Engineer: The surface this nanobody covers is mostly loops, with part of a helix and a bit of strand, mixing hydrophobic side chains with charged ones. It belongs to Hypoxic response protein 1 from Fundidesulfovibrio, possibly just one domain of it.

The target sequence is: MKVKDAMSKRIMFVGKDATAAQAMRIMAENNMRRLMVEVDKAGEIYGAVTVRDMIAKVIAPGLDPTAVRVADIMNVKLVAASPEDSLQDAAKVMEEKNVAGMPVFEGTKLVGVIAMWDILIALGVHGKAS

The starting nanobody is: QVQLQESGGGLVQAGGSLRLSCAASERTIEDYSVGWFRQGPGKEREFAAAIGNVDDETYYADSVKGRFTISRDNDKNTVYLQMNSLKPDDTAVYYCAAVLFYSRGALRKADGYNYWGQGTQVTVSS

The predicted pose of the binder on its target:
Amino acid sequence: MKVKDAMSKRIMFVGKDATAAQAMRIMAENNMRRLMVEVDKAGEIYGAVTVRDMIAKVIAPGLDPTAVRVADIMNVKLVAASPEDSLQDAAKVMEEKNVAGMPVFEGTKLVGVIAMWDILIALGVHGKAS
Amino acid sequence: QVQLQESGGGLVQAGGSLRLSCAASERTIEDYSVGWFRQGPGKEREFAAAIGNVDDETYYADSVKGRFTISRDNDKNTVYLQMNSLKPDDTAVYYCAAVLFYSRGALRKADGYNYWGQGTQVTVSS
């Protein structure tokens, strides 16, 4: 099975100028652990913010989530997958890079997101990796 | 957006060495994965080397492995391609390219990059 077979095509975004509090609310209300950020108006540069970013960069240091901007805590060095990657290779990258999920790019086009749960469901529902 | 300029090309005898530079402006090259591609006369553009932006993991085409070394100097906002033991088959226009994300498979492919330099000519005489 490949990344394209398990990825979600529903990509959740947050603005770079939104507060961490707003981003946390979007995550909670939509049961999302990762939000993508459109960095430039041309849609060529993306960032991401995760639950782990909220914990590590806002909550644990004791910062006020209403005073922290997404742009202040987002990651712009993105670990990503391609649609043609195997699920096993994607899982290996997630483990090696210590990420729970990745955007999926076809070339430079953002086409989806894949998380550890998506891999588990795809392999658990279909029985065996191909 | 990042702007890239290659330099360091030229004429060199077989067995010689060159160091290509990919200098960035407008943005910090440290944030980018960077690749080198080359296009020989009458050939398609092909992958030579890349360095990822997360852990500086490096990748090489089999044809250059052991002879070429890609490296990053963030203080000079530059990525280098050290080319040793050059062969006539290494003759090409060399392009650097950049992208803000890391994908193990996509860094070897030209369509995995958003930004491109203008190219620098390397000619290896026999």

How do they fit together?

Analyst: Every structure and every effect on binding here is a computed prediction, not a measurement. Numbering runs sequentially along each chain. The binder's CDR3 lies along the target's Leu78 to Ser82, while acidic residues in CDR1 and CDR2 pair with the target's Lys77 and Lys97.

Engineer: Each step is compared with the running best, for now the starting design. What do G112H and Y113W in CDR3 do?

Analyst: They come out level in the prediction, so neither is kept. Binder position 112 only grazes the target's Gly107 and Thr108 either way, and Trp113 gives up the tyrosine's faint contact with Thr108. Elsewhere the binder gains some packing but loses Glu30's salt bridge to the target's Lys77.

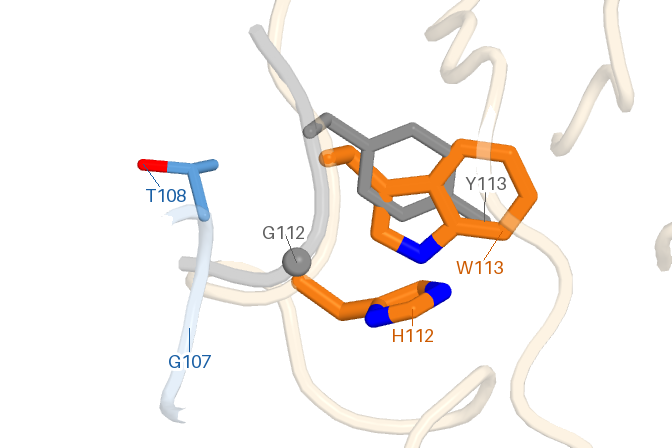
G112H and Y113W near the target's Gly107 and Thr108, with old side chains gray, new ones orange and target residues blue. In every panel, a dashed line is a polar contact in that particular model; the text counts only contacts that most of the models share.

Engineer: And E57Q, in CDR2?

Analyst: It is predicted to weaken binding. The binder's Glu57 forms a salt bridge with the target's Lys97, and with glutamine no reliable bound arrangement emerges. The two side chains are similar in size, so the charge probably matters.

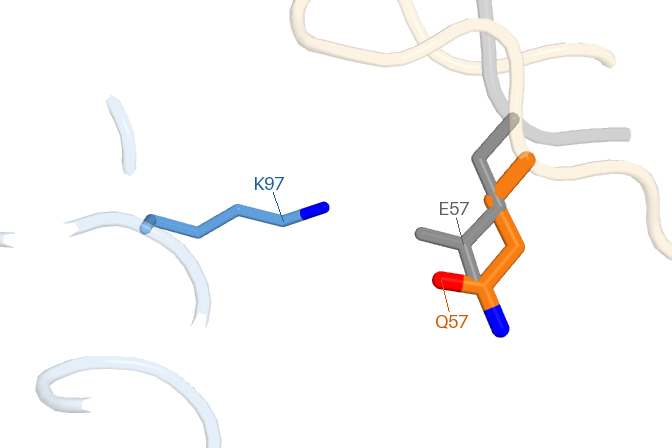
E57Q beside the target's Lys97.

Engineer: What about E57K?

Analyst: That also underperforms in silico, with the binder's placement uncertain. Lysine removes the same salt bridge and would set a positive charge near the target's Lys97. Glu57 stays.

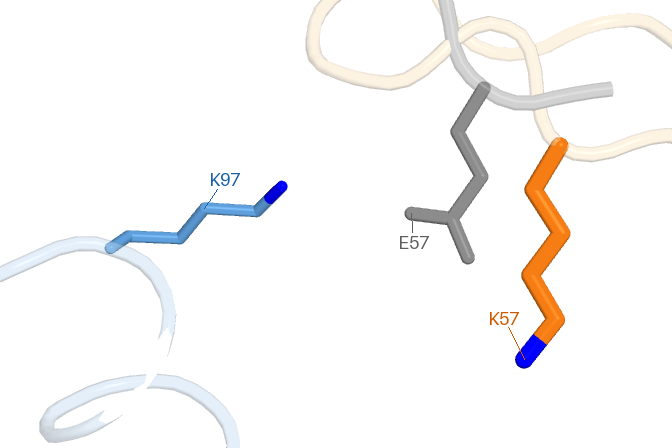
E57K and the target's Lys97.

Engineer: How do S103F and R104S fare in CDR3?

Analyst: The pair comes out behind in the prediction. The binder's Ser103 rests on the target's Ala80 and hydrogen bonds to Ser82, while Arg104 pairs with the target's Glu96. Neither replacement can make the same polar interaction, but without a trustworthy complex the blame can't be divided.

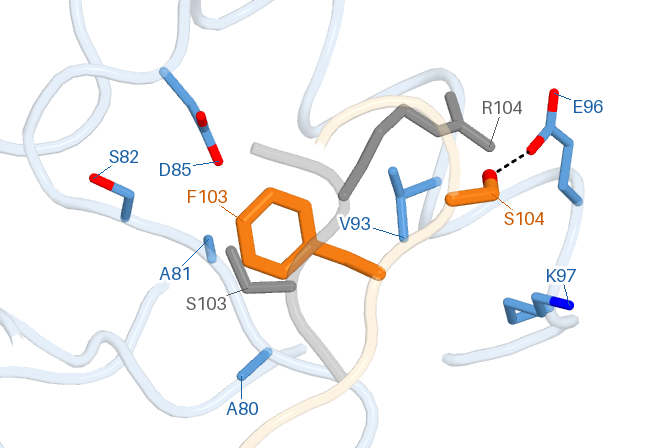
S103F and R104S, with target residues including Ala80, Ser82 and Glu96.

Engineer: Y102I with Y113L?

Analyst: That design is predicted to bind worse and has no dependable docking. The binder's Tyr102 makes backbone hydrogen bonds to the target's Leu78 and Ala80, and lies against Val79 and Lys97. Isoleucine may cover that surface less well than a ring, though the swap at peripheral Tyr113 could contribute.

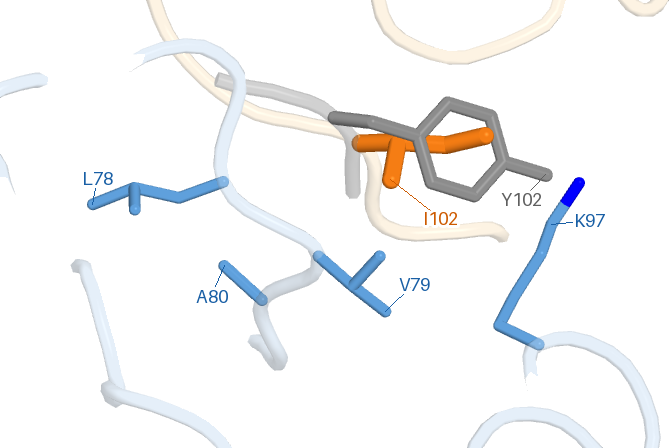
Y102I among the target's Leu78, Val79, Ala80 and Lys97.

Engineer: What happens with E30D in CDR1 and N53D in CDR2?

Analyst: They underperform in silico, leaving the bound position unclear. Both original residues meet the target's Lys77, Glu30 through a salt bridge and Asn53 through packing. Extra negative charge near a lysine sounds attractive, but aspartate has less reach than glutamate, and acids clustered together can repel each other.

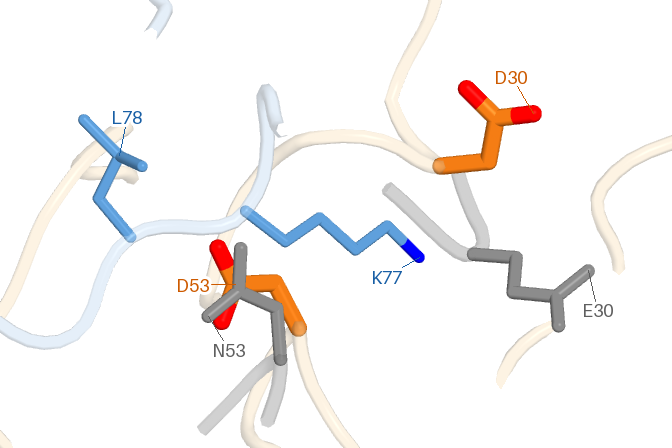
N53D and E30D near the target's Lys77 and Leu78.

Engineer: And S103A with Y113I?

Analyst: These are predicted to weaken binding, and no convincing complex forms. Alanine lacks the hydroxyl for hydrogen bonding to the target's Ser82, while isoleucine replaces a ring that just skims Thr108. Either could be responsible.

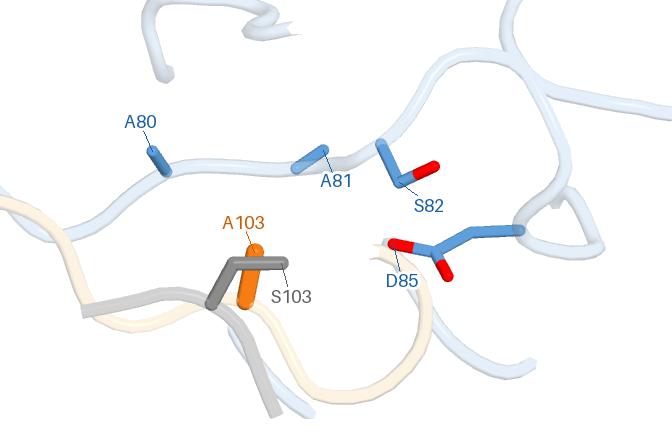
S103A by the target's Ala80, Ala81, Ser82 and Asp85.

Engineer: Suppose E30D comes with D31E, both in CDR1.

Analyst: The prediction is essentially unchanged, so the starting design remains the running best. The binder's Asp30 trades the salt bridge for a backbone hydrogen bond with the target's Lys77, and Glu31 leans on that lysine as Asp31 did. Smaller gains and losses appear elsewhere. Since E30D is tolerated here, N53D looks the likelier problem in the earlier pair.

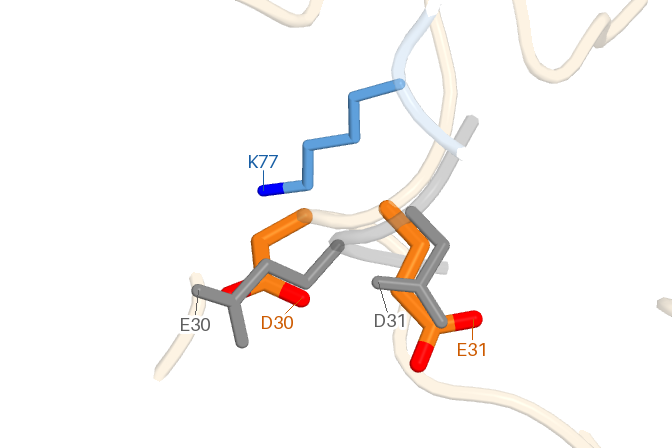
E30D and D31E around the target's Lys77.

Engineer: What do Y102W and G112S do in CDR3?

Analyst: They come out far ahead in the prediction and become the running best. The binder's Trp102 keeps the backbone hydrogen bonds and the packing on the target's Val79 and Lys97, and its larger ring also reaches Val93. Ser112 stays as peripheral as the glycine, and Ser103 loses its packing on the target's Ala80. Broader hydrophobic coverage is a plausible explanation, but neither swap is tested alone.

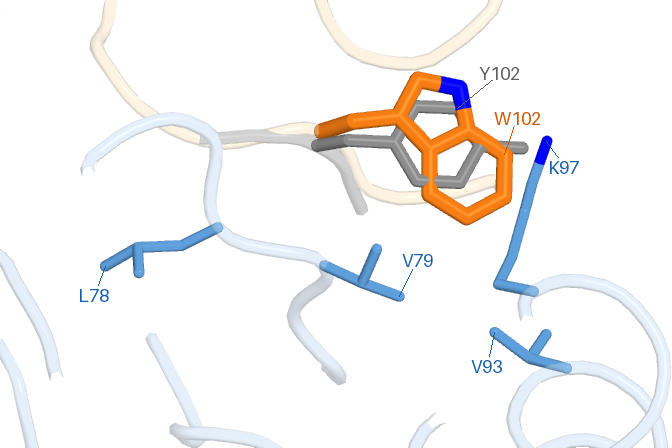
Y102W with the target's Leu78, Val79, Val93 and Lys97.

Engineer: And L100G, in the same loop?

Analyst: It outperforms in silico and is carried forward. In the running best, the binder's Leu100 sits against the target's Ile45 and makes a backbone hydrogen bond with Leu78. Glycine only brushes those residues and Val76, while the binder's Glu30 gains packing on the target's Lys77. The contacts hardly explain the gain; perhaps glycine lets the loop settle with less strain.

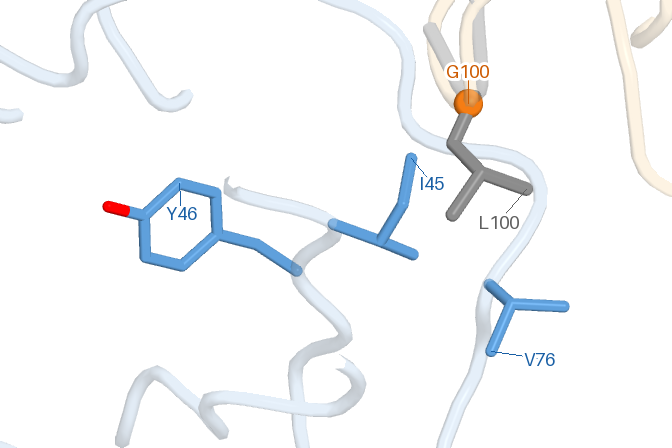
L100G near the target's Ile45, Tyr46 and Val76.

Engineer: What about S112L?

Analyst: It is predicted to bind far worse and is dropped. Like serine, leucine makes only glancing contact with the target's Gly107 and Thr108, so the contacts offer no explanation. Size alone is a doubtful one, since histidine was tolerated here in a different background.

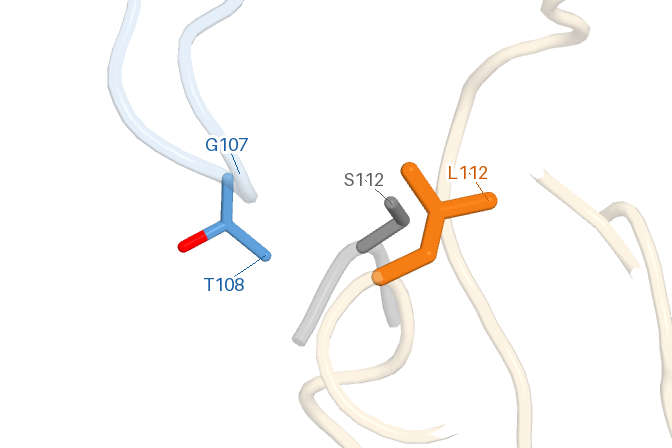
S112L beside the target's Gly107 and Thr108.

Engineer: G100A together with S112R?

Analyst: That pair falls far behind in the prediction. Both add contact, Ala100 with the target's Ile45 and Arg112 with its Gly107, so touching more of the target is not enough. Either swap might disturb the shape of CDR3. Gly100 and Ser112 stay.

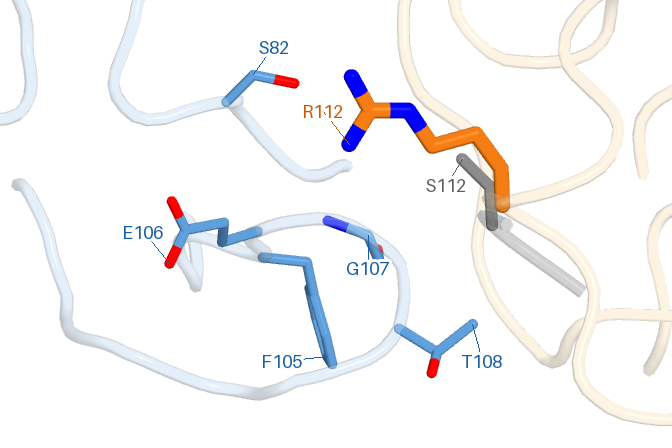
S112R with target residues including Phe105, Gly107 and Thr108.

Engineer: How about A106L and A110P, also in CDR3?

Analyst: Together they are predicted to strengthen binding, and both join the running best. The binder's Ala106 scarcely reaches the target's Ser82, whereas leucine nestles against it and Phe105. Position 110 makes no lasting target contact before or after, though proline may stiffen the loop. The credit can't be split.

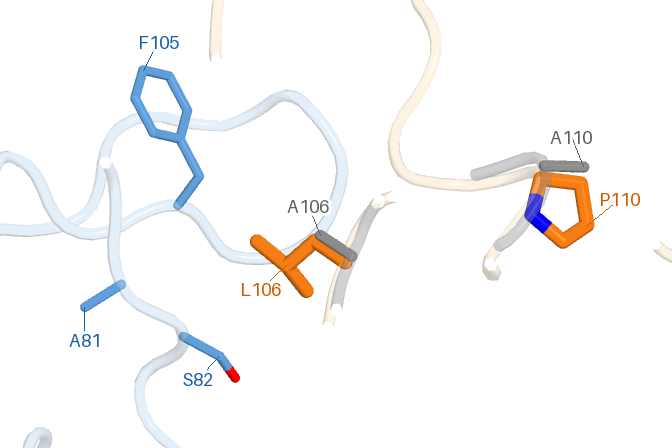
A106L and A110P, with the target's Ala81, Ser82 and Phe105.

Engineer: And S103R?

Analyst: It comes out behind in the prediction and isn't kept. The binder's Ser103 by now only grazes the target's Ala80. Arginine packs against Ala80 and Ala81 and hydrogen bonds to the backbone of Phe105 and Gly107. But the binder's Trp102 loses contact with the target's Val93, and Leu106 with Ser82, which suggests the new contacts come at the neighbors' expense.

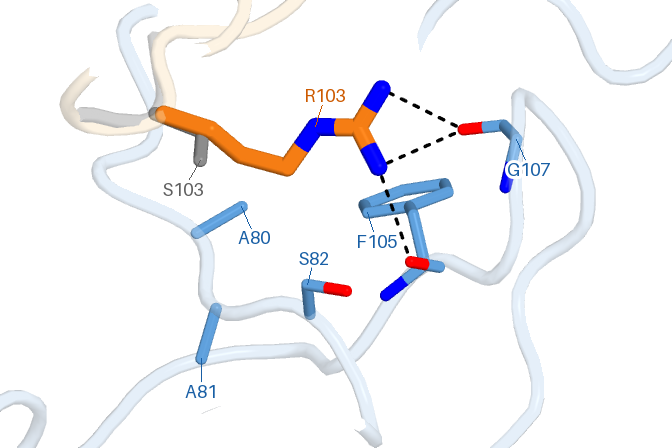
S103R among the target's Ala80, Ala81, Phe105 and Gly107.

Engineer: What does Y32F do in CDR1?

Analyst: It is predicted to bind better and is kept. Both rings lie against the target's Ile45, so the contacts don't show why. Shedding the hydroxyl may suit that hydrophobic neighbor.

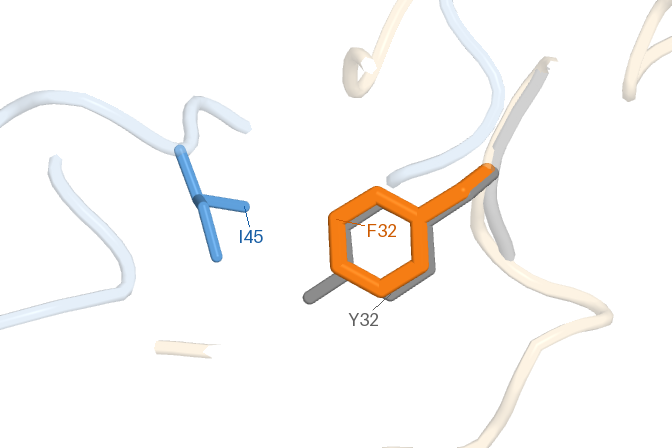
Y32F against the target's Ile45.

Engineer: Where does that leave the design?

Analyst: The overall best carries Y32F, L100G, Y102W, A106L, A110P and G112S. It comes out far ahead of the start in the prediction, with a confidently modelled interface.

Its sequence is: QVQLQESGGGLVQAGGSLRLSCAASERTIEDFSVGWFRQGPGKEREFAAAIGNVDDETYYADSVKGRFTISRDNDKNTVYLQMNSLKPDDTAVYYCAAVGFWSRGLLRKPDSYNYWGQGTQVTVSS

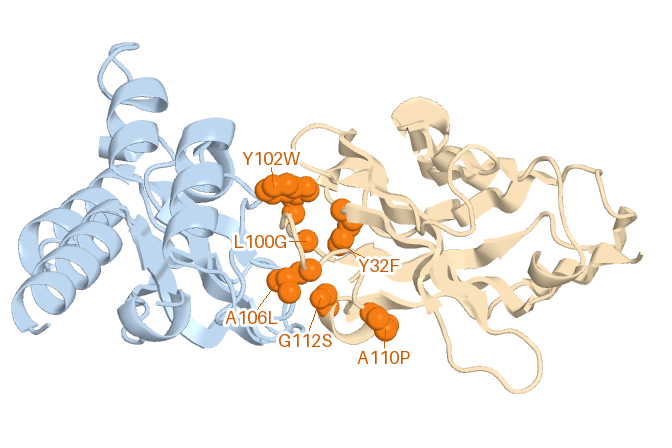
The final complex, with the target pale blue, the binder pale orange and side chains that differ from the start as orange spheres.

Engineer: So what does this target want from a binder?

Analyst: The predictions favor an aromatic center in CDR3: Phe101 against the target's Leu78, Ala80 and Phe105, and Trp102 bonded to its backbone while covering Val79, Val93 and Lys97. Around that they favor complementary charges, with the binder's Asp55 and Glu57 facing Lys97, Arg104 facing Glu96, and an acid at 30 near Lys77. They prefer Phe32 against the target's Ile45, glycine at binder position 100 and serine at 103, with Leu106, Pro110 and Ser112 supported as parts of paired swaps.

They argue against removing the charge at binder position 57, putting leucine at 112 or arginine at 103, and adding contacts that displace the central packing.